Designing an antibody Fv against a bacterial monooxygenase

The target is an antibiotic biosynthesis monooxygenase from Gammaproteobacteria, or possibly one domain of it. The binding site spans helices, strands and a loop, mixing hydrophobic side chains with exposed backbone and polar groups. All structures and outcomes here come from a structural model, so they are likely but unverified predictions.

Target sequence: MIVIIATMKVKEGSGPEFESVMSELADAVRKDEPGNIQYTINLTSDGDYVILEKYKDQAAVQAHQKATHFKTSFPKLSQHLDGPPKIQFLKEVY

Starting design: VH: QVQLQESGPGLVAPSQSLSITCTVSGFSLTLYIINWVRQPPGKGLEWLGMILPDGTTSYNSALKSRLSISKDNSKSQVFLKMNSLHTDDTARYYCARSEDLLMLYWGQGTTLTVSS VL: DIVLTQSPASLSASVGETVTITCRASGNIGLELAWYQQKQGKSPQLLVYYASRLADGVPSRFSGSGSGTQYSLKINSLQPEDFGSYYCQHSEIFTATFGGGTKLEIK

Folding the sequences together gives this model.
Amino acid sequence: MIVIIATMKVKEGSGPEFESVMSELADAVRKDEPGNIQYTINLTSDGDYVILEKYKDQAAVQAHQKATHFKTSFPKLSQHLDGPPKIQFLKEVY
Amino acid sequence: QVQLQESGPGLVAPSQSLSITCTVSGFSLTLYIINWVRQPPGKGLEWLGMILPDGTTSYNSALKSRLSISKDNSKSQVFLKMNSLHTDDTARYYCARSEDLLMLYWGQGTTLTVSS
Amino acid sequence: DIVLTQSPASLSASVGETVTITCRASGNIGLELAWYQQKQGKSPQLLVYYASRLADGVPSRFSGSGSGTQYSLKINSLQPEDFGSYYCQHSEIFTATFGGGTKLEIK
């Protein structure tokens, strides 16, 4: 299992558009990526977006990055970002 | 404050093995990818490999038969080992932490000279 | 594996001139291209990410462009502090690659 936390700061006023694009991406990930276990969009009390991702193995992560739906959505998402995402990898313990 | 620092032997003979240590502070190796990159004198940057938080490694395909990356999370250290050294392995060796696959934090590098 | 071909390999220009450096990818990498600046004797520093986004603190005279397989870094009104080497870079979770570099010398 590979667990990823992607924390994204979004430009002021971009929240609704970011959520719209992210929701479409998340739907495609859940539908078309059999190696994806979890792909949820979360909001912190500080207004940052946190994407919680879980993949079966290394090949599943590579499939996500190469997927047409990711490549199509990423340019749309990047317009709303206030800097690069913070990506963290976790070991699942239980 | 994120910091990375490389340390190594400086001078090694051909056909011997290299071990370089990257000591990190201000973050946990259980959360971030660490890359190794080298730069021969007067030449460009060459990615050598990476180690993921879970210990999974990936290497430059041209060098993978000679490379090994490992880490000790409790000591905040990442290790690069290279076997069967050639004079062409003379370079400055860097470790770097990725942030969204961008190498934002680099060590100062350590120079390795491979000479008889 | 993606190969990045960078040109020119070296370039001389005067302060105040505009220069353009190019990077070509062997396959479609979309916007997943970064540019790094390396001053002599120093570690590389991120300059541009997502092909066109400036990293924090980077002067607006720098601009990146491109998508797919063709990318450019443009430096308007060159300053003395802009000399050094420039590298394009593409990363995926399990791999990274750099272009061959462009050495920029200020006359």

Binder residues carry H: for the heavy chain or L: for the light chain, and target residues have no prefix. Numbering is sequential along each chain. Each variant is built on the best design so far and compared with it, beginning with the starting design.

What happens with H:T30F and L:E32S, when H:T30 grazes F89 and L:E32 rests on F74? Predicted binding is about the same, and neither mutation is kept. H:F30 finds no steady partner, and L:S32 only brushes F74. The binder shifts, gaining contacts with Q58, G83 and K86 while giving up others with P75, P85 and I87, a trade that may roughly balance.

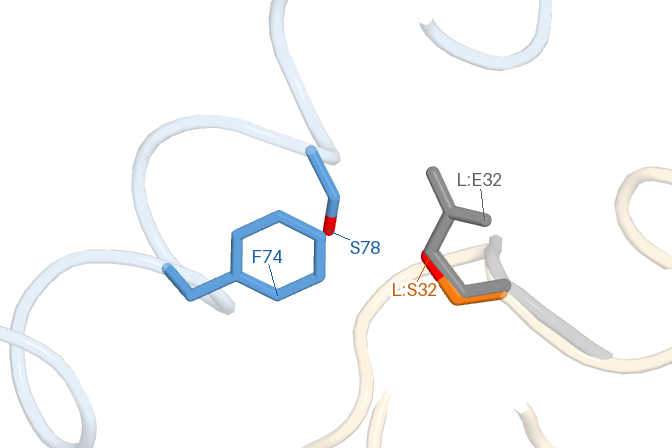
L:E32S near F74 and S78, with the old binder laid onto the new pose; close-ups show old side chains in gray, new ones in orange and target residues in blue. Here and below, any dashes link polar atoms that lie close in one sampled model; the description keeps to bonds found in a majority of the models.

How does H:Y32E fare, replacing a CDR-H1 tyrosine that lightly touches K86 and I87? Predicted affinity decreases, and the model cannot place the binder with confidence. An acid near K86 looks attractive, so the contacts do not explain this. The ring may help support the binder's own loops.

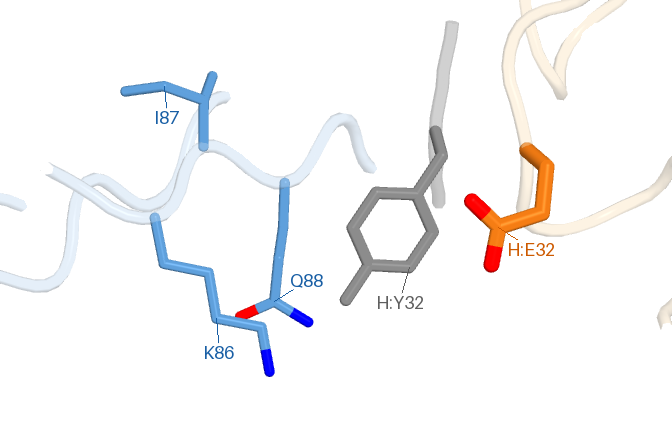
H:Y32E with K86, I87 and Q88.

What follows from H:L101F, L:E32G and L:Y49V, where the original residues respectively skim Q65, lie against F74 and cover G83 and P84? Predicted binding is weaker, with no reliable pose. Both light-chain mutations remove side-chain surface that meets the target, a plausible cost, but the three effects cannot be separated.

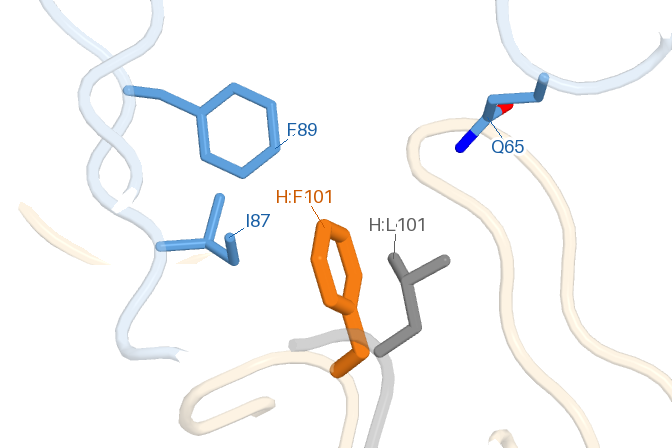
H:L101F with Q65, I87 and F89.

Consider H:D54E with L:L31F: what comes of changing an aspartate with no steady contact and a leucine that sits on P75? Predicted affinity is essentially unchanged, so the starting design stays. The longer H:E54 reaches K91, L:F31 still meets P75, and L:E32 gains a hydrogen bond to Q65. Exposed polar contacts may add little because water competes for them.

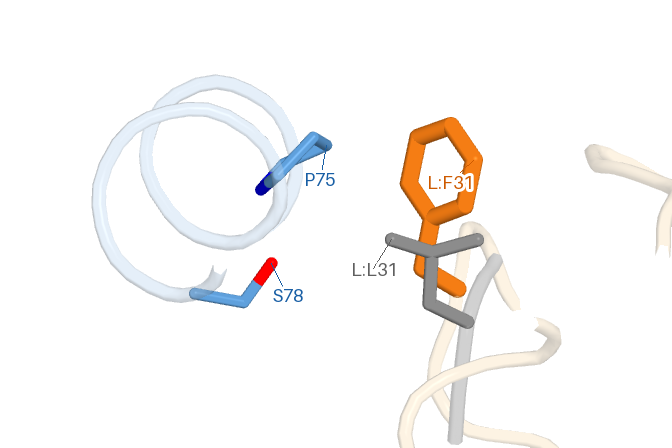
L:L31F with P75 and S78.

In CDR-L2, L:Y50 lies against F74, S78 and P85, while L:R53 hydrogen-bonds to the backbone of S78 and L81, close to the like charge of K11. What do L:Y50K and L:R53L do? The variant has weaker predicted binding and no trustworthy pose. Losing both the ring and the backbone bonds probably outweighs any relief from repulsion.

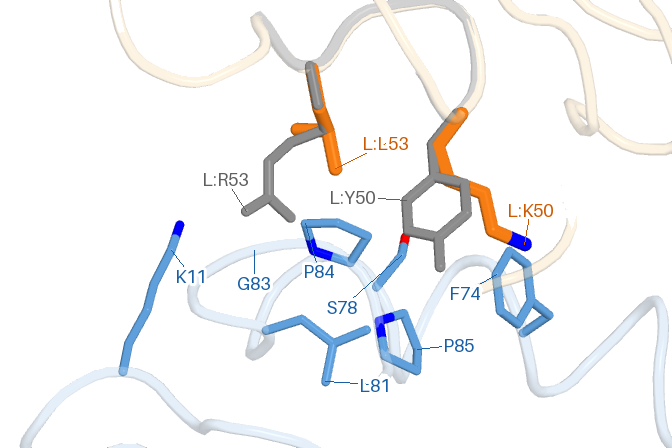
L:Y50K and L:R53L laid onto the earlier pose, with K11, F74, S78, L81 and G83 to P85.

What about H:P53L and L:N28K, given that H:P53 presses on F89 and L:N28 barely reaches K71? Predicted affinity decreases, and the binder's placement becomes uncertain. Removing proline may loosen CDR-H2, and the new lysine may repel K71. Either could be responsible.

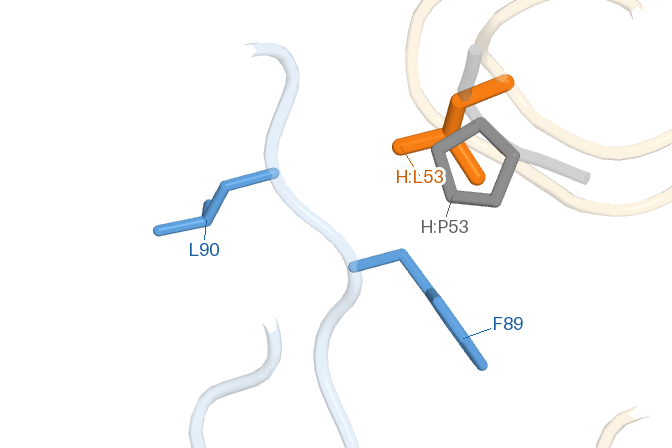
H:P53L with F89 and L90.

L:I93, in CDR-L3, contacts V61, Q65 and F89, and its backbone hydrogen-bonds to Q65. What is the effect of L:I93Y? Predicted binding is stronger, and this becomes the best design so far. The tyrosine keeps V61, F89 and the backbone bond while also reaching I4. Its longer aromatic side chain appears to fill the hydrophobic space between helix and strands more fully.

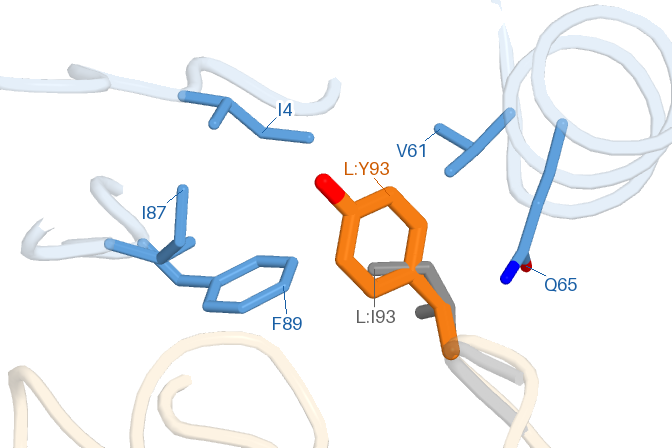
L:I93Y with I4, V61, Q65, I87 and F89.

How does the design respond to H:I33G and L:Y93L, which replace an isoleucine on F89 and the tyrosine spanning I4, V61 and F89? Predicted affinity decreases sharply, and no dependable pose emerges. Both mutations take bulk away from around F89, probably leaving that patch poorly covered.

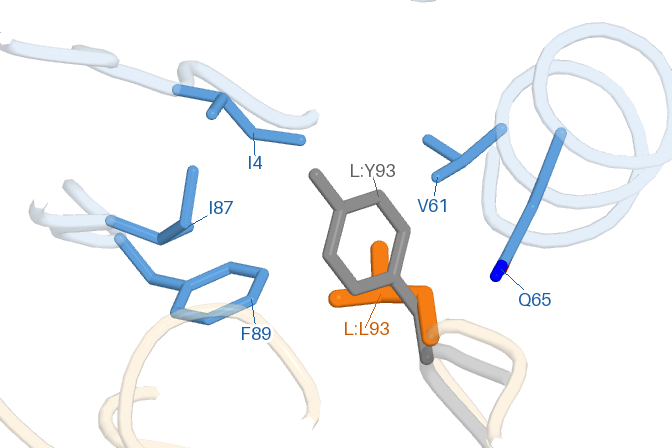
L:Y93L with I4, V61, Q65, I87 and F89.

H:T56 just brushes Q58, and H:D100 sits against P85 and I87. Where do H:T56I and H:D100G lead? Predicted affinity increases, and both mutations are carried forward. H:I56 settles on I2, H:L52 gains contact with F89, and L:F94 also reaches I2, while H:G100 hardly touches its neighbors. Wider hydrophobic coverage may explain the gain, as may removing a charge from nonpolar surroundings; neither mutation is tested alone.

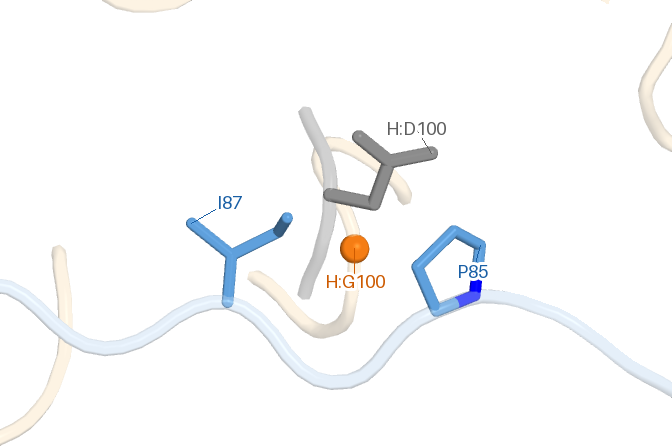
H:D100G with P85 and I87.

What results from H:S58R, L:G30L and H:L102A, when the serine grazes Q58, the glycine skims K71, F74 and P75, and the leucine rests on P84? Predicted binding is much weaker, and the model settles on no convincing pose. Two small residues become bulky and may crowd the interface, while alanine probably gives up the P84 contact.

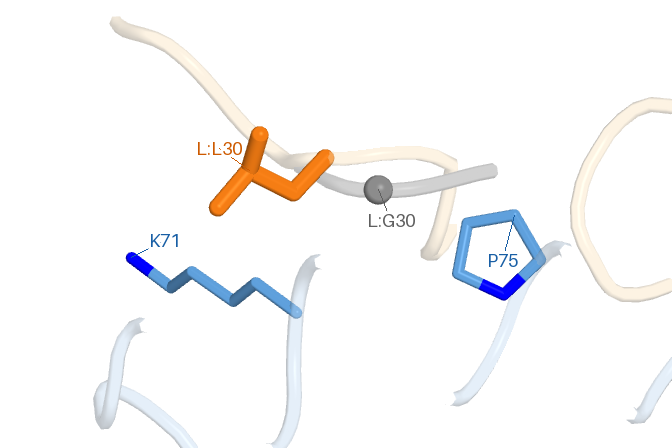
L:G30L with K71 and P75.

Now L:G30L is paired with L:N28H, at a position whose backbone hydrogen-bonds to K71 in the best design so far. What changes? There is a large decrease in predicted affinity. L:L30 meets K71, but L:H28 has no steady contact, L:E32 leaves F74, and L:E92 loses a salt bridge with K66. Both variants containing L:G30L suffer, suggesting that CDR-L1 needs glycine's small size or backbone freedom here.

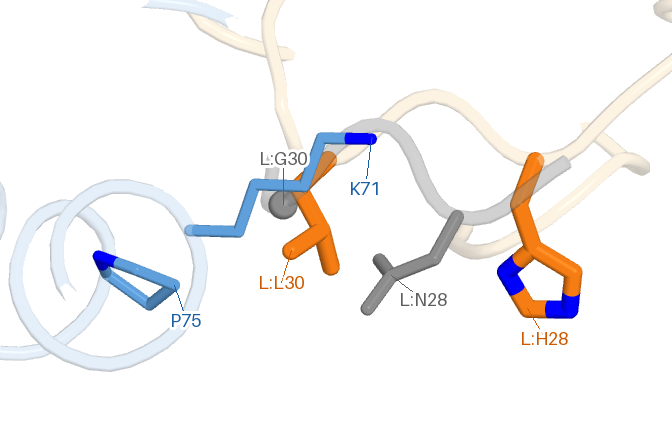
L:G30L and L:N28H with K71 and P75.

H:I56 touches I2, L:R53 binds the backbone of S78 and L81, and L:Y93 now contacts I4, V61, Q65, I87 and F89. How do H:I56N, L:R53P and L:Y93I compare? Predicted binding is weaker. H:N56 and L:P53 make no lasting contact, L:I93 falls short of I4 and I87, and L:F94 loses I2. A new hydrogen bond from L:Y49 to the G83 backbone apparently cannot offset these losses.

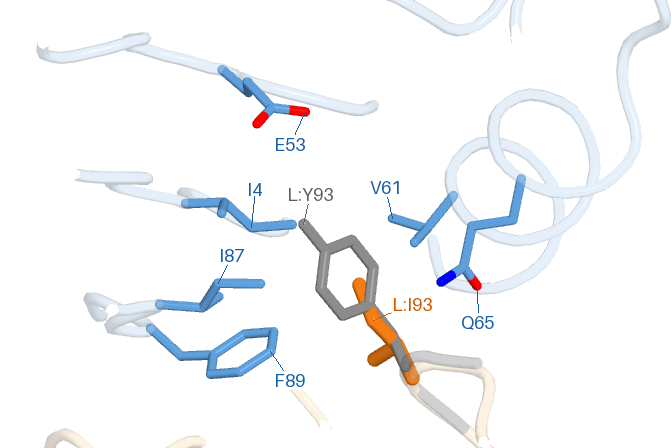
L:Y93I with I4, E53, V61, Q65, I87 and F89.

What if L:Y50F and L:R53Y replace the tyrosine lying on F74, S78, L81 and P85 and the arginine bonded to the S78 and L81 backbone? Predicted affinity decreases steeply. Yet L:F50 keeps all those neighbors, and L:Y53 hydrogen-bonds to the backbone of S78 and Q79. The contacts do not account for so large a drop, though the missing hydroxyl or arginine charge could matter.

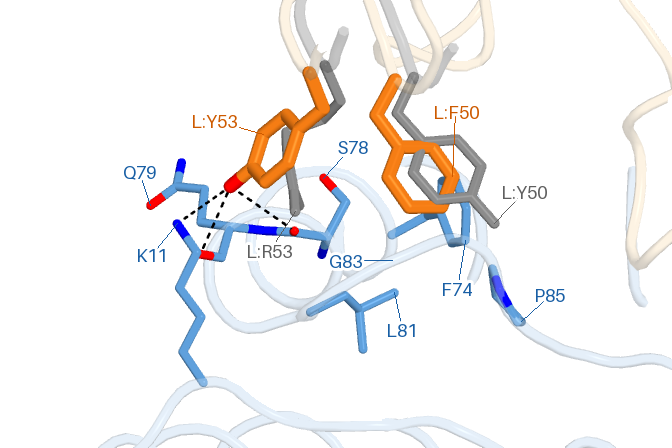
L:Y50F and L:R53Y with K11, F74, S78, Q79, L81, G83 and P85.

How do H:Y32H and L:G30R work out, with the tyrosine only just touching K86 and the glycine close to K71, F74 and P75? The variant's predicted binding is far weaker, and its pose is unresolved. Arginine brings bulk and positive charge toward K71, and histidine may not supply the tyrosine's support. Their shares of the loss are unknown.

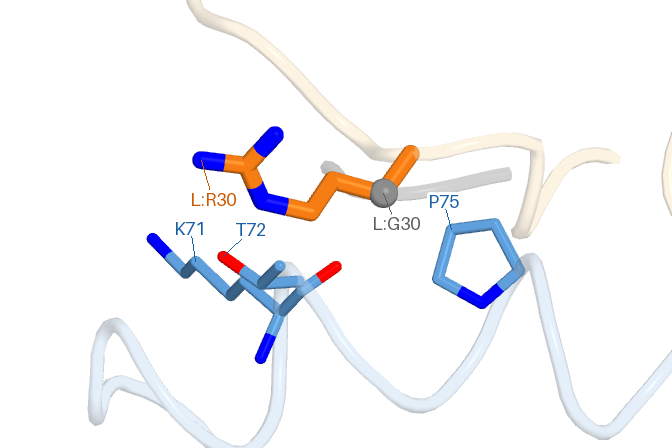
L:G30R with K71, T72 and P75.

What is the outcome of L:G30D with L:Y93I, changing that same glycine and the tyrosine that reaches I4 and I87? Predicted affinity decreases greatly. L:D30 contacts K71, but L:I93 again misses I4 and I87, and L:F94 comes off I2. Hydrophobic, positive and negative replacements for L:G30 all accompany large losses, which points to size or loop shape, although other mutations are always present.

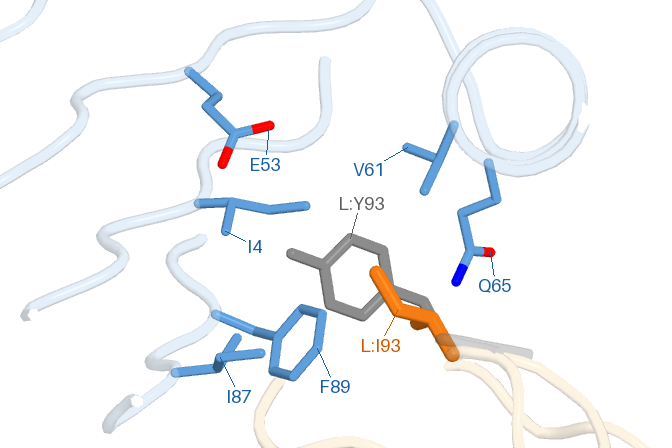
L:Y93I with I4, E53, V61, Q65, I87 and F89.

H:Y32 grazes K86, H:L102 lies on P84, and L:Y50 covers F74, S78, L81 and P85. What do H:Y32L, H:L102W and L:Y50F bring? Much weaker binding is predicted. H:L32 only skims I87 and Q88, H:W102 has no steady partner, L:F50 loses S78, and L:F94 loses I2, though H:D54 gains K91. Tryptophan may not fit against P84, and this further loss with L:Y50F suggests, without isolating it, a role for the hydroxyl.

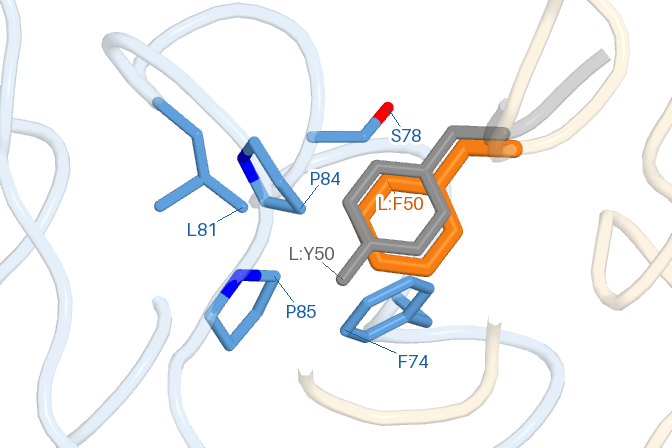
L:Y50F with F74, S78, L81, P84 and P85.

What happens with H:G100D, H:L101Y and L:E32L, where the glycine brushes P85 and I87, the leucine brushes Q65, and the glutamate rests on F74? Predicted binding is stronger, making this the best design so far. The pose shifts: the restored H:D100 forms a salt bridge with K86, H:Y101 lies on I87, and L:L32 gives F74 a nonpolar partner. H:I56 and H:T57 engage Q58 and L:N28 meets P75, while H:I33 and H:P53 leave F89 and H:L102 leaves P84. The mutations plausibly work together, with aspartate better placed in this pose than before.

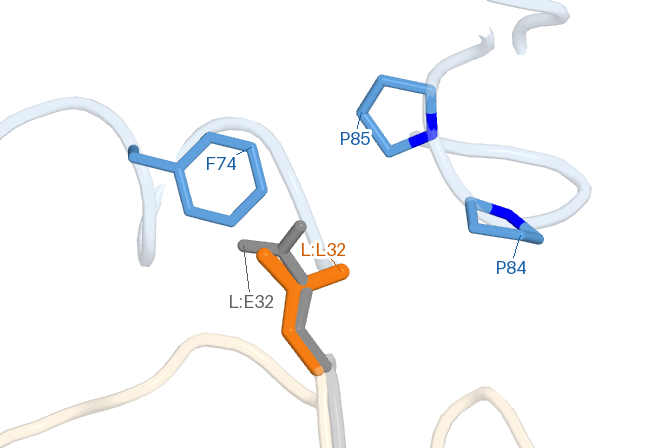
L:E32L with F74, P84 and P85, the old binder laid onto the new pose.

H:D54 has no steady contact, and H:T57 hydrogen-bonds to Q58 through its backbone. What do H:D54G and H:T57K do? Predicted affinity decreases by a wide margin. H:K57 keeps the bond and H:G54 grazes K91, but L:G30 loses a backbone hydrogen bond to S78. The local contacts explain little; a change in the shape or charge of CDR-H2 may unsettle the wider interface.

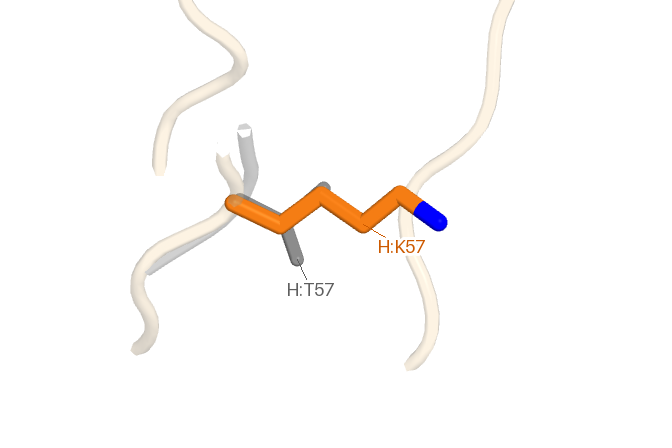
A close-up of H:T57K, with no target residue near enough to be drawn.

The best design overall is the variant made with H:G100D, H:L101Y and L:E32L. It differs from the start by H:T56I, H:L101Y, L:E32L and L:I93Y, has far stronger predicted binding, and is modelled with a confident interface.

Final design: VH: QVQLQESGPGLVAPSQSLSITCTVSGFSLTLYIINWVRQPPGKGLEWLGMILPDGITSYNSALKSRLSISKDNSKSQVFLKMNSLHTDDTARYYCARSEDYLMLYWGQGTTLTVSS VL: DIVLTQSPASLSASVGETVTITCRASGNIGLLLAWYQQKQGKSPQLLVYYASRLADGVPSRFSGSGSGTQYSLKINSLQPEDFGSYYCQHSEYFTATFGGGTKLEIK

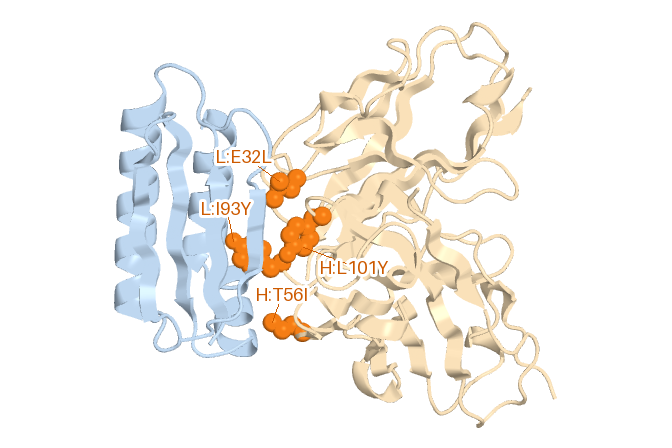
The whole final complex, with the target pale blue, the binder pale orange and side chains that differ from the start as orange spheres.

The predictions favor broad hydrophobic coverage of this target's strands and adjoining helices. Tyrosine at L:93 has the clearest support: it spans I4, V61, Q65, I87 and F89, and in the final model hydrogen-bonds to E53 and, through its backbone, to Q65. Around it, aromatic L:F94 covers Q58, V61, Q62 and F89, and H:Y101 covers I87. Aliphatic H:L52, H:I56 and L:L32 meet F89, I2 and F74 respectively.

Along the S78 to K86 stretch, the predictions favor rings and well-placed polar groups. L:Y49 and L:Y50 lie on P84, with L:Y50 also bonding to the S78 backbone. L:R53 pairs with D82 and H:D100 with K86, although aspartate's value seems to depend on the pose.

The predictions argue against shrinking L:Y93, adding a side chain at L:G30, and replacing H:Y32, L:Y50 or L:R53, with the caution that most of these changes come in combinations. They also discourage changing H:D54 and H:T57 together, since even residues that scarcely touch the target may hold the binding loops in place.